Scientist: The surface this nanobody covers combines strands, a hydrophobic stretch of helix and several polar loops. It belongs to an effector protein from Agaricomycetes incertae sedis.

The target sequence is: MFSLTSSQAKSEMPPKSKSNPQELVKAFVNIAPAATYTFDGDRDSDSAQLCRRERGKPEQCIQVSMQAKKLFETMQNMGYFCQLPFDPSQTHMECTRISK

The starting nanobody is: EVQLVESGGGLVQPGGSLRLSCAASGFTLSTLMMSWVRQAPGKGLEWIGRIRLDGSTYYNPSLKSLVTISRDNSKNTLYLQMNSLRAEDTATYYCARPLFEIVGELLIYLETRFYWGQGTTVTVSS

Backbone model:
């Protein structure tokens, strides 16, 4: 379900980032390290969507210029365990931070 | 001011083709993921597909063979090409920009909330 809003919003200009995609992923997850993160497993795309899931909040997402395989590796290197959800109707990866 | 202006709709016979346009102003189209959605009379919204920053596309599987999304960055315009139109494709078509916020270098958008234009109506009738 999504909400529709009039296109009368104030002018906004997204920033042009010079950080590499791994740095953007790190910055995104560091805002809420304990949250659950999800992404698609589409291996044929040069970009991926990484979303933060927090109880009681709408999902917040970024687009990153890396393949899903590289995103998986990036999340693993930051201490997240990524797996397919138990529900077989879902095909996205779910990542949670591993405590040592 | 942010504006999205859809155009190119009209009456078309079954089996026909149509290209819809979405002229964006107040932001650079290629810096955001963009979507097309539609609403048939008396029905809810149906997602058609999206185009990502790198130009890659992803479509509603039930429509994938009938639609193509493209972008012309020099005109700041998004397109929806539709082929083999049927009566059930009668709807108002909208392009949609995600709601977003900027945190440092991050552009963080909401998965399910959008700004959208007034739409352009396509009627498929024999």
């Amino acid at each position: 379900m999504f909400s529709l809003t009039s296109s009368q919003a104030k002018s906004e200009m997204p920033p042009k980032s010079k950080s590499n995609p791994q740095e953007l992923v790190k910055a995104f997850v560091n805002i809420a390290p304990a949250a659950t993160y999800t992404f698609d497993g589409d291996r044929d795309s040069d970009s991926a969507q990484l979303c933060r899931r927090e109880r009681g909040k709408p999902e917040q997402c970024i687009q990153v210029s890396m393949q899903a395989k590289k995103l998986f590796e990036t999340m693993q290197n930051m201490g997240y365990f990524c797996q397919l959800p138990f529900d077989p109707s879902q095909t996205h990866m779910e990542c949670t931070r591993i405590s040592k | 001011e942010v504006q999205l202006v859809e155009s190119g709709g009209g009456l078309v016979q079954p089996g026909g083709s149509l290209r819809l346009s979405c002229a964006a102003s107040g932001f650079t189209l290629s810096t955001l993921m963009m979507s097309w959605v539609r609403q048939a009379p008396g029905k809810g919204l149906e997602w058609i597909g999206r185009i990502r920053l790198d130009g890659s596309t992803y479509y509603n599987p039930s429509l994938k063979s009938l639609v193509t999304i493209s972008r012309d960055n020099s005109k700041n315009t998004l397109y929806l090409q539709m082929n083999s139109l049927r009566a059930e494709d009668t709807a108002t078509y909208y392009c949609a920009r995600p709601l977003f916020e900027i945190v440092g270098e991050l552009l963080i958008y909401l998965e399910t909330r959008f700004y959208w234009g007034q739409g352009t109506t396509v009627t498929v009738s024999s």

Numbering runs sequentially along each chain, without an antibody scheme. How are the mutants compared?

Colleague: Each is made from the incumbent, the best design so far, and ranked against it. The structures, and every verdict of stronger, weaker or unchanged binding, are computed rather than measured.

Scientist: What does E105D/F114M in CDR3 do?

Colleague: It is expected to reduce affinity. Binder E105 hydrogen-bonds to target S17 and S19, while F114 has no steady contact. The shorter aspartate may not reach that loop, but the mutant cannot be placed reliably, and neither substitution is isolated.

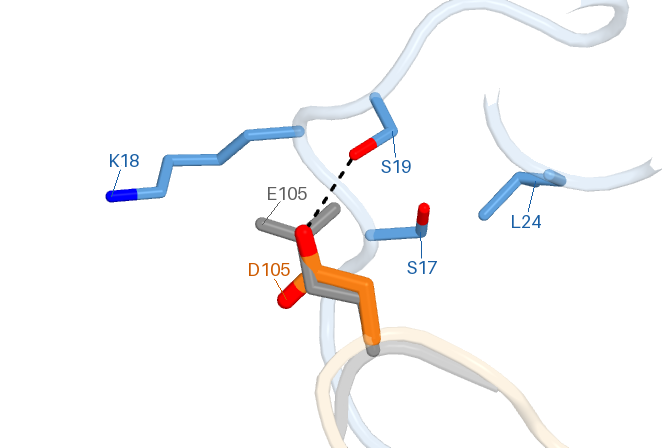
E105D is shown with the old side chain in gray, the new one in orange, and target S17, K18, S19 and L24 in blue. These views use one predicted model apiece and draw its polar contacts as dashes; the text goes by what most predictions agree on, which may be fewer bonds.

Scientist: And F27K/Y109F, in CDR1 and CDR3?

Colleague: That pair is predicted to be severely damaging. Binder Y109 lies along target C61, I62 and Q63 and hydrogen-bonds to Q49 and Q63, whereas F27 only grazes target E12. Phenylalanine lacks tyrosine's hydroxyl, a plausible cost, though the mutant's position is uncertain and F27K may contribute.

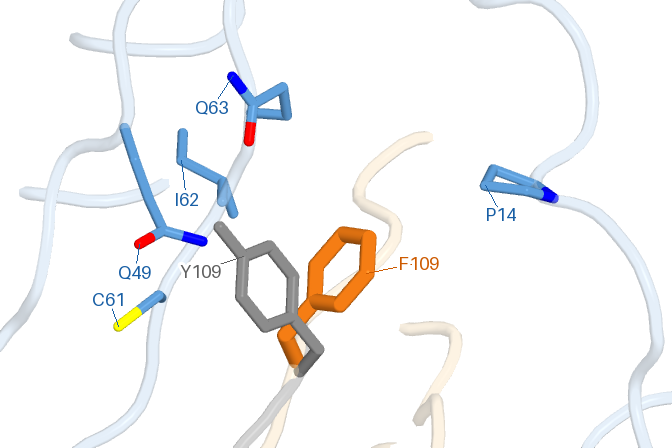
Y109F is shown with target Q49, C61, I62 and Q63.

Scientist: How about Y109A/T112I, both in CDR3?

Colleague: It is expected to reduce affinity sharply, and no dependable complex emerges. Binder T112 has no steady partner, so suspicion falls on alanine, which removes both the ring and the hydroxyl that Y109 presents to the target's strands.

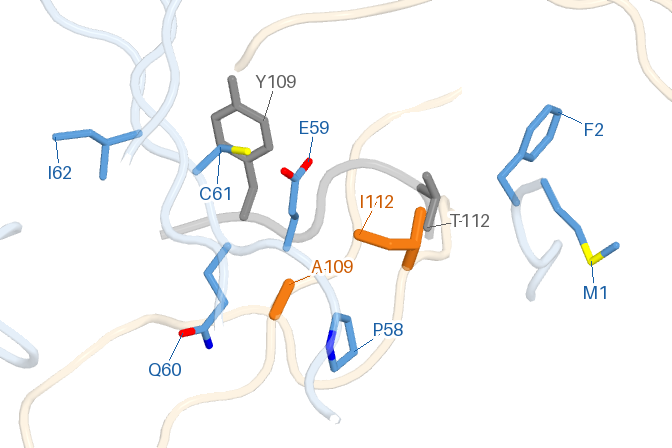
Y109A/T112I is laid onto the incumbent's pose, near target P58, E59, Q60, C61 and I62.

Scientist: What comes of S56R/F100N, in CDR2 and CDR3?

Colleague: It is predicted to be damaging. Binder S56 hydrogen-bonds to target S45, and F100 rests against target E12. Arginine might crowd the first site and asparagine cover less of the second, but there is no trustworthy pose to check.

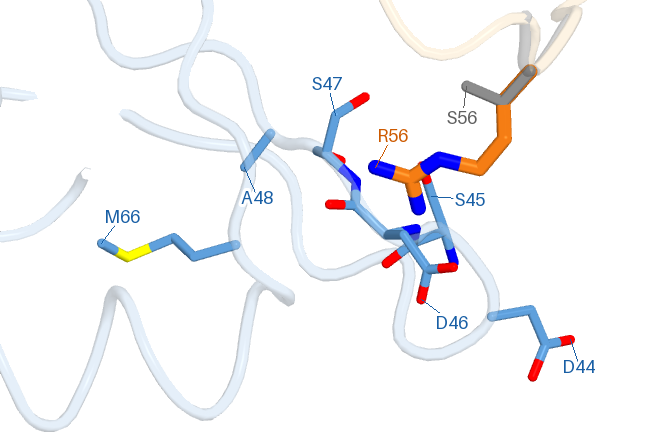
S56R is overlaid on the incumbent's pose beside target D44, S45, D46 and S47.

Scientist: And T112P/F114M, late in CDR3?

Colleague: This mutant is expected to reduce affinity. Neither original residue touches the target steadily and the new placement is unclear, so contacts do not explain it. Proline might restrict the loop's shape.

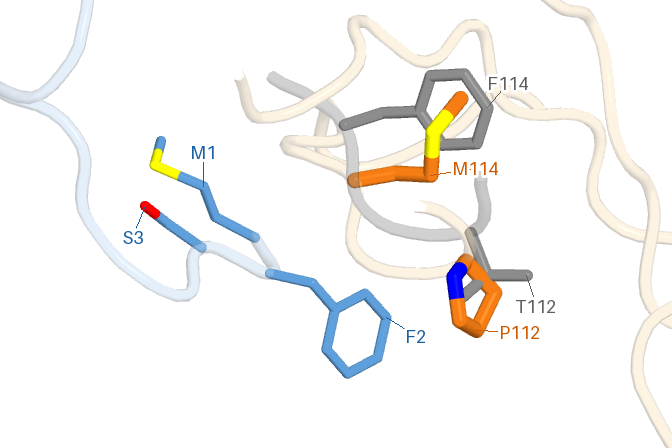
T112P/F114M appears with target M1, F2 and S3.

Scientist: In the same stretch, what about R113L/F114V?

Colleague: The prediction is that it is damaging. Binder R113 merely brushes target P58, and F114 has no consistent partner. With the mutant's pose unresolved, an effect on the base of CDR3 is only a guess.

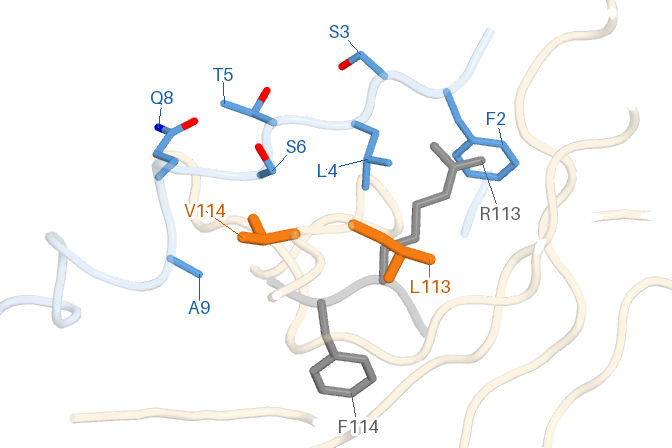
R113L/F114V is drawn with target F2, S3, T5 and Q8.

Scientist: How does R52Y/I108T, in CDR2 and CDR3, fare?

Colleague: It is expected to reduce affinity greatly. Binder I108 sits against target F28 and Q60, while binder R52 only skims the region around target D42 and S45. Smaller, polar threonine probably suits F28 poorly, although the mutant has no reliable pose and the tyrosine could share the blame.

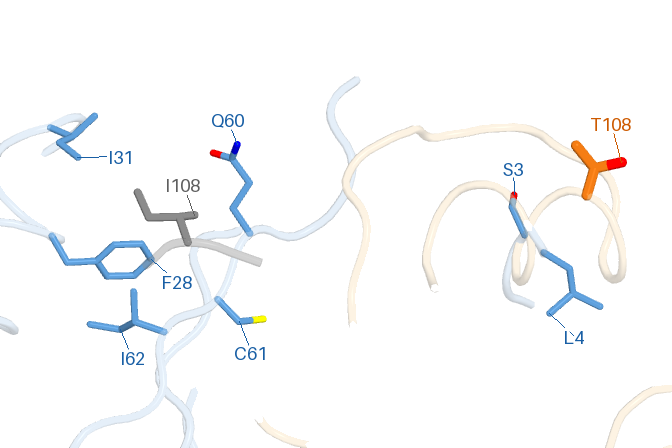
I108T is laid onto the incumbent's pose near target F28, I31, Q60 and I62.

Scientist: And G26L/I108Y, in CDR1 and CDR3?

Colleague: It is predicted to be highly damaging, with no convincing placement. Binder G26 hardly reaches target E12. Tyrosine may be too bulky where I108 meets target F28, which together with the threonine mutant suggests a need for a medium-sized hydrophobe. Both results involve a second substitution, however.

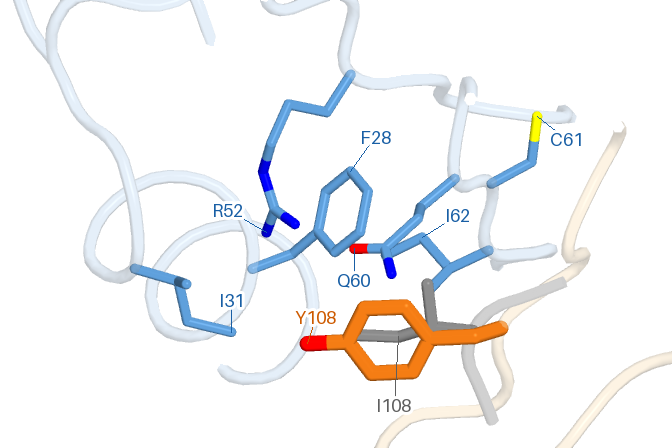
I108Y is shown among target F28, I31, Q60 and I62.

Scientist: What about L106F alone, in CDR3?

Colleague: By itself it is expected to reduce affinity steeply. Binder L106 nestles among target L24, A27 and F28 on the helix and I62 on a strand. The mutant cannot be positioned with confidence, but since phenylalanine is also hydrophobic, the likely problem is fitting a larger, flat ring there.

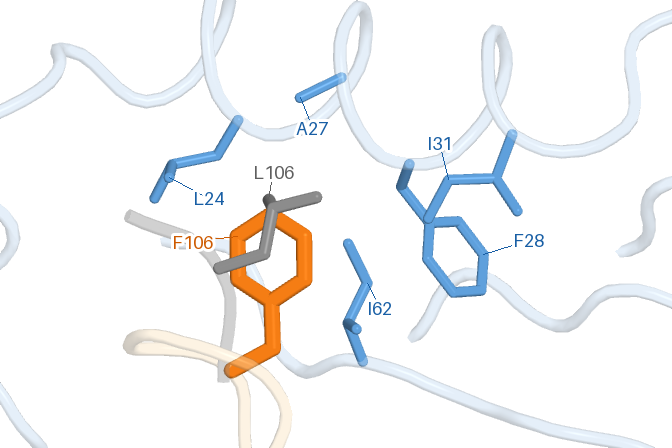
L106F is shown with target L24, A27, F28, I31 and I62.

Scientist: And R97Y/L110K, also in CDR3?

Colleague: That combination is predicted to be very damaging. Binder R97 forms a salt bridge with target E12, and L110 lightly touches target P58, E59 and Q60. Tyrosine cannot preserve the charge pair, which may matter, though the uncertain complex leaves lysine's part open.

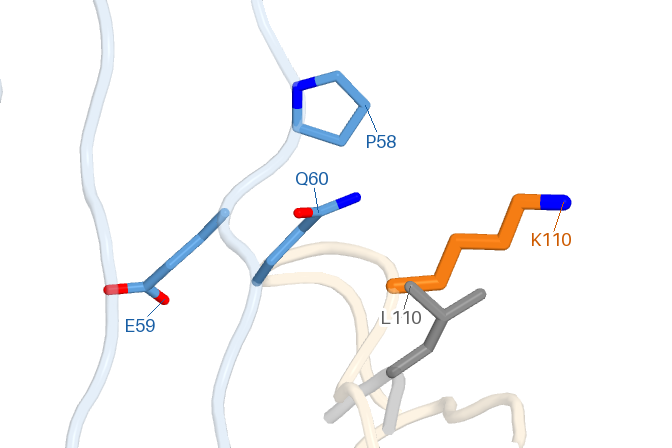
L110K appears beside target P58, E59 and Q60.

Scientist: What does R52D do in the binder's CDR2?

Colleague: It is expected to enhance affinity, and this mutant becomes the incumbent. The arginine made only glancing contact with target D40, D42, S45, S47 and Q63. Aspartate forms a salt bridge with target R43 and packs against Q63, so R43 seems to be the charge that matters here, despite its acidic neighbours. The gain comes even though binder E105 loses its hydrogen bonds to target S17 and the S19 backbone.

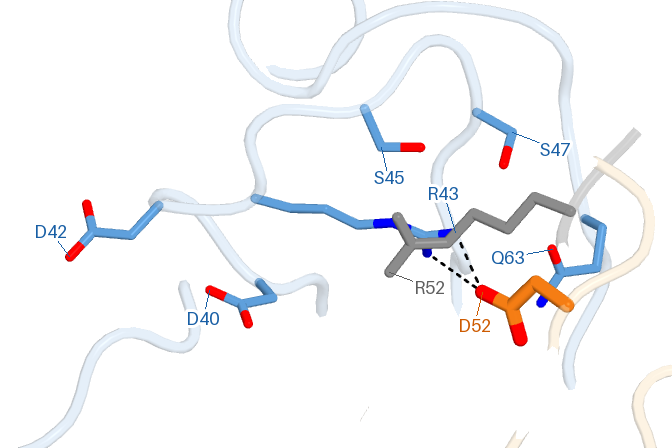
Binder R52D is shown with target D40, D42, R43 and Q63.

Scientist: How about T31Y/L110T, in CDR1 and CDR3?

Colleague: It is predicted to be tolerated, ranking about level, so the incumbent stays. Binder T31 has no steady contact in the incumbent, whereas tyrosine reaches target M13 and K16. Threonine loosens the packing L110 had against target Q60. Elsewhere, binder D54 gains a hydrogen bond to the target D46 backbone and W116 meets target F2, but E111 loses its backbone bond to target E59. Gains and losses may cancel.

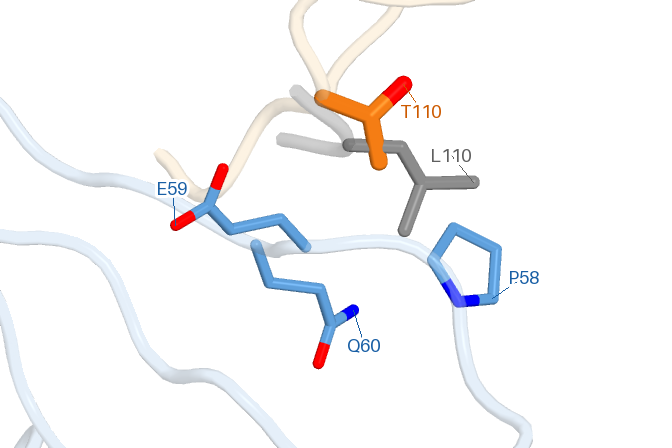
L110T is drawn with target P58, E59 and Q60.

Scientist: And F27H/L53Q, in CDR1 and CDR2?

Colleague: This pair is expected to reduce affinity drastically. Binder F27 and L53 only graze target E12 and Q63 respectively, and the mutant has no credible pose, so contacts explain little. Both substitutions replace hydrophobic side chains that might support the binder's own loops.

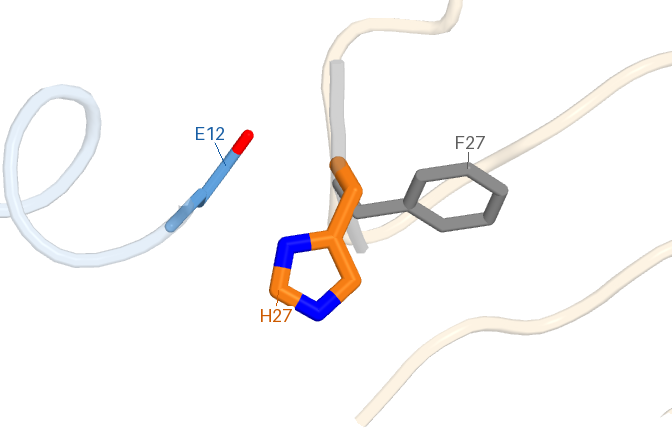
F27H is superimposed on the incumbent's pose near target E12.

Scientist: In the same loops, what about M33P/L53F?

Colleague: It is predicted to be advantageous, and both substitutions are carried forward. Where L53 just brushed target Q63, phenylalanine packs against target S47 and Q63, and its backbone hydrogen-bonds to Q63. Binder D54 also gains a salt bridge with target R43. Position 33 merely trades a faint contact with target Q49 for one with Q63. The ring's broader surface is the visible explanation, but proline could help by shaping CDR1.

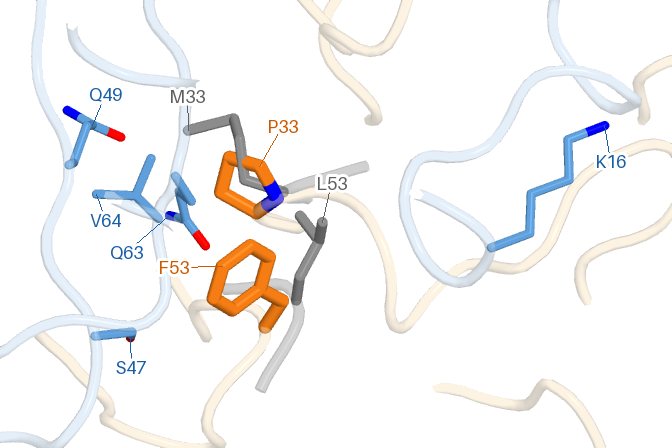
M33P/L53F is shown with target S47, Q49, Q63 and V64.

Scientist: What happens with T31S in CDR1?

Colleague: Predicted affinity is about unchanged, and the incumbent keeps threonine. T31 scarcely touches target M13 and serine has no steady contact, so the methyl group appears to add little.

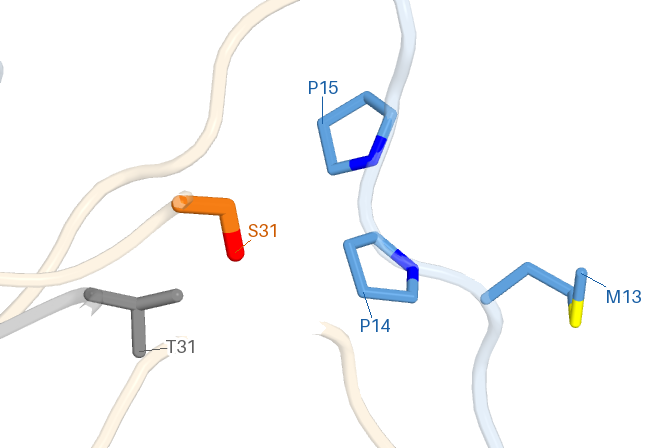
T31S appears near target M13, P14 and P15.

Scientist: And E101R/E111T in CDR3?

Colleague: The pair is expected to enhance affinity and joins the incumbent. Binder E111 packed against target C61 but sat close to the like-charged target E59. Threonine keeps the backbone bond to E59, removes that repulsion and adds a hydrogen bond to it. At binder position 101, arginine exchanges packing against target F2 for a hydrogen bond to target Q60, although it approaches the target's own R52. Either substitution could carry the gain.

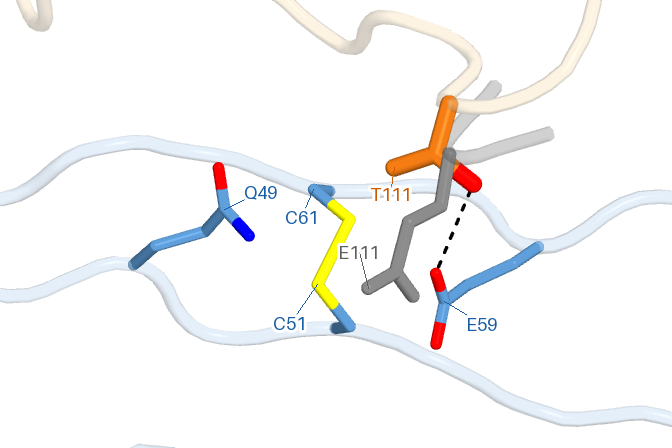
E111T is shown with target Q49, C51, E59 and C61.

Scientist: How does G26N in CDR1 compare?

Colleague: It is predicted to be tolerated, with no clear gain, and is not kept. Glycine skims target S11 and E12, and asparagine skims only E12, as befits a position at the rim.

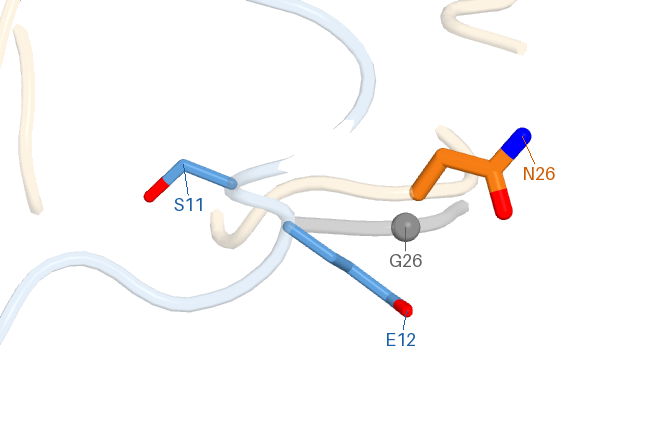
G26N is drawn beside target S11 and E12.

Scientist: What about D54T/T112Y, in CDR2 and CDR3?

Colleague: That mutant is predicted to be strongly damaging. Threonine still rests on target S47 but loses D54's salt bridge to target R43 and hydrogen bonds to S45 and S47. Binder D52 and Y109 also lose their hydrogen bonds to target Q63, and D52 its packing there. Position 112 stays marginal, shifting from target P58 to M1, S3 and E59, so the disrupted polar network is the likelier cause.

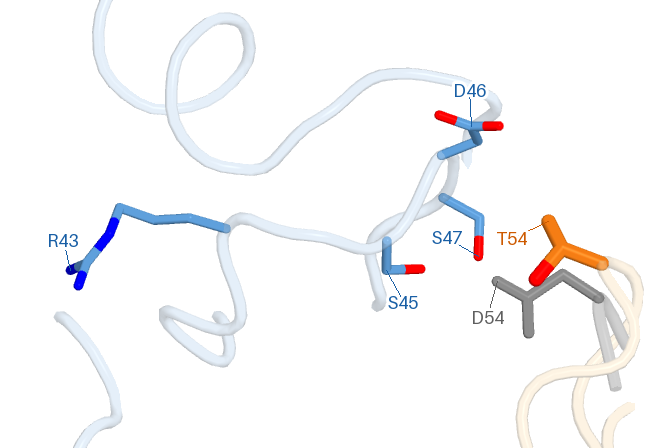
D54T is shown with target R43, S45, D46 and S47.

Scientist: And E105N/F114L in CDR3?

Colleague: It is expected to reduce affinity. Binder E105 hydrogen-bonds to the side chain and backbone of target S19, whereas asparagine only brushes target P15, S19 and L24. Leucine loses F114's faint contact with target F2 and S3. As with aspartate, shorter reach at 105 may be the cost, but both mutants also alter F114.

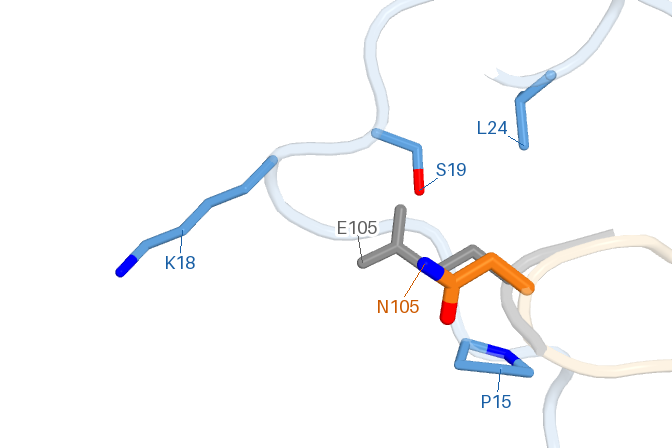
E105N appears with target P15, K18, S19 and L24.

Scientist: Which design ranks highest overall?

Colleague: The one carrying M33P/R52D/L53F/E101R/E111T. Together these are expected to enhance affinity greatly over the start, and the modelled interface is moderately confident.

Its sequence is: EVQLVESGGGLVQPGGSLRLSCAASGFTLSTLPMSWVRQAPGKGLEWIGRIDFDGSTYYNPSLKSLVTISRDNSKNTLYLQMNSLRAEDTATYYCARPLFRIVGELLIYLTTRFYWGQGTTVTVSS

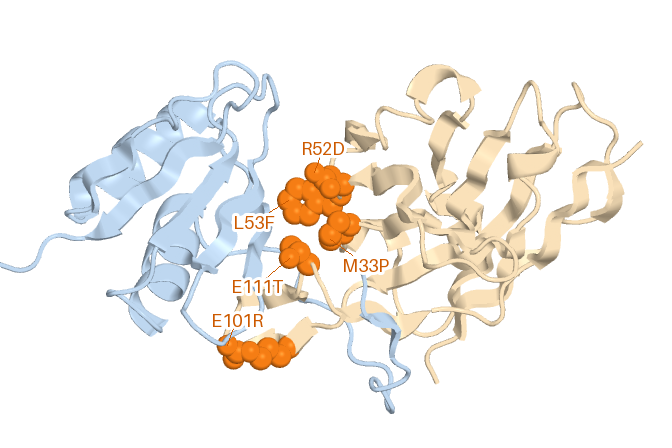
The whole final complex shows the target in pale blue and the binder in pale orange, with side chains that differ from the start as orange spheres.

Scientist: So what does this target want from a binder?

Colleague: The predictions favor a CDR3 that fits the hydrophobic patch and runs along the neighbouring strand. That means aliphatic L106 and I108 against target F28, Y109 bonding to target Q49, C61 and Q63, and probably a small, neutral hydrogen-bonding residue at 111 beside target E59. Binder R101, reaching target Q60, and E105, reaching target S19, add polar contacts.

In CDR2 they favor aspartates at 52 and 54 facing target R43, with F53 between them covering target S47, Q63 and V64. Binder positions 26 and 31 accept some variation.

They argue against phenylalanine at 106 and arginine at 52, the clearest lessons because those positions were changed alone. With less certainty, since the evidence comes from pairs, they also warn against stripping Y109 of its hydroxyl or ring, making 108 polar or bulky, neutralizing D54, shortening E105, or replacing F27, R97 or F114.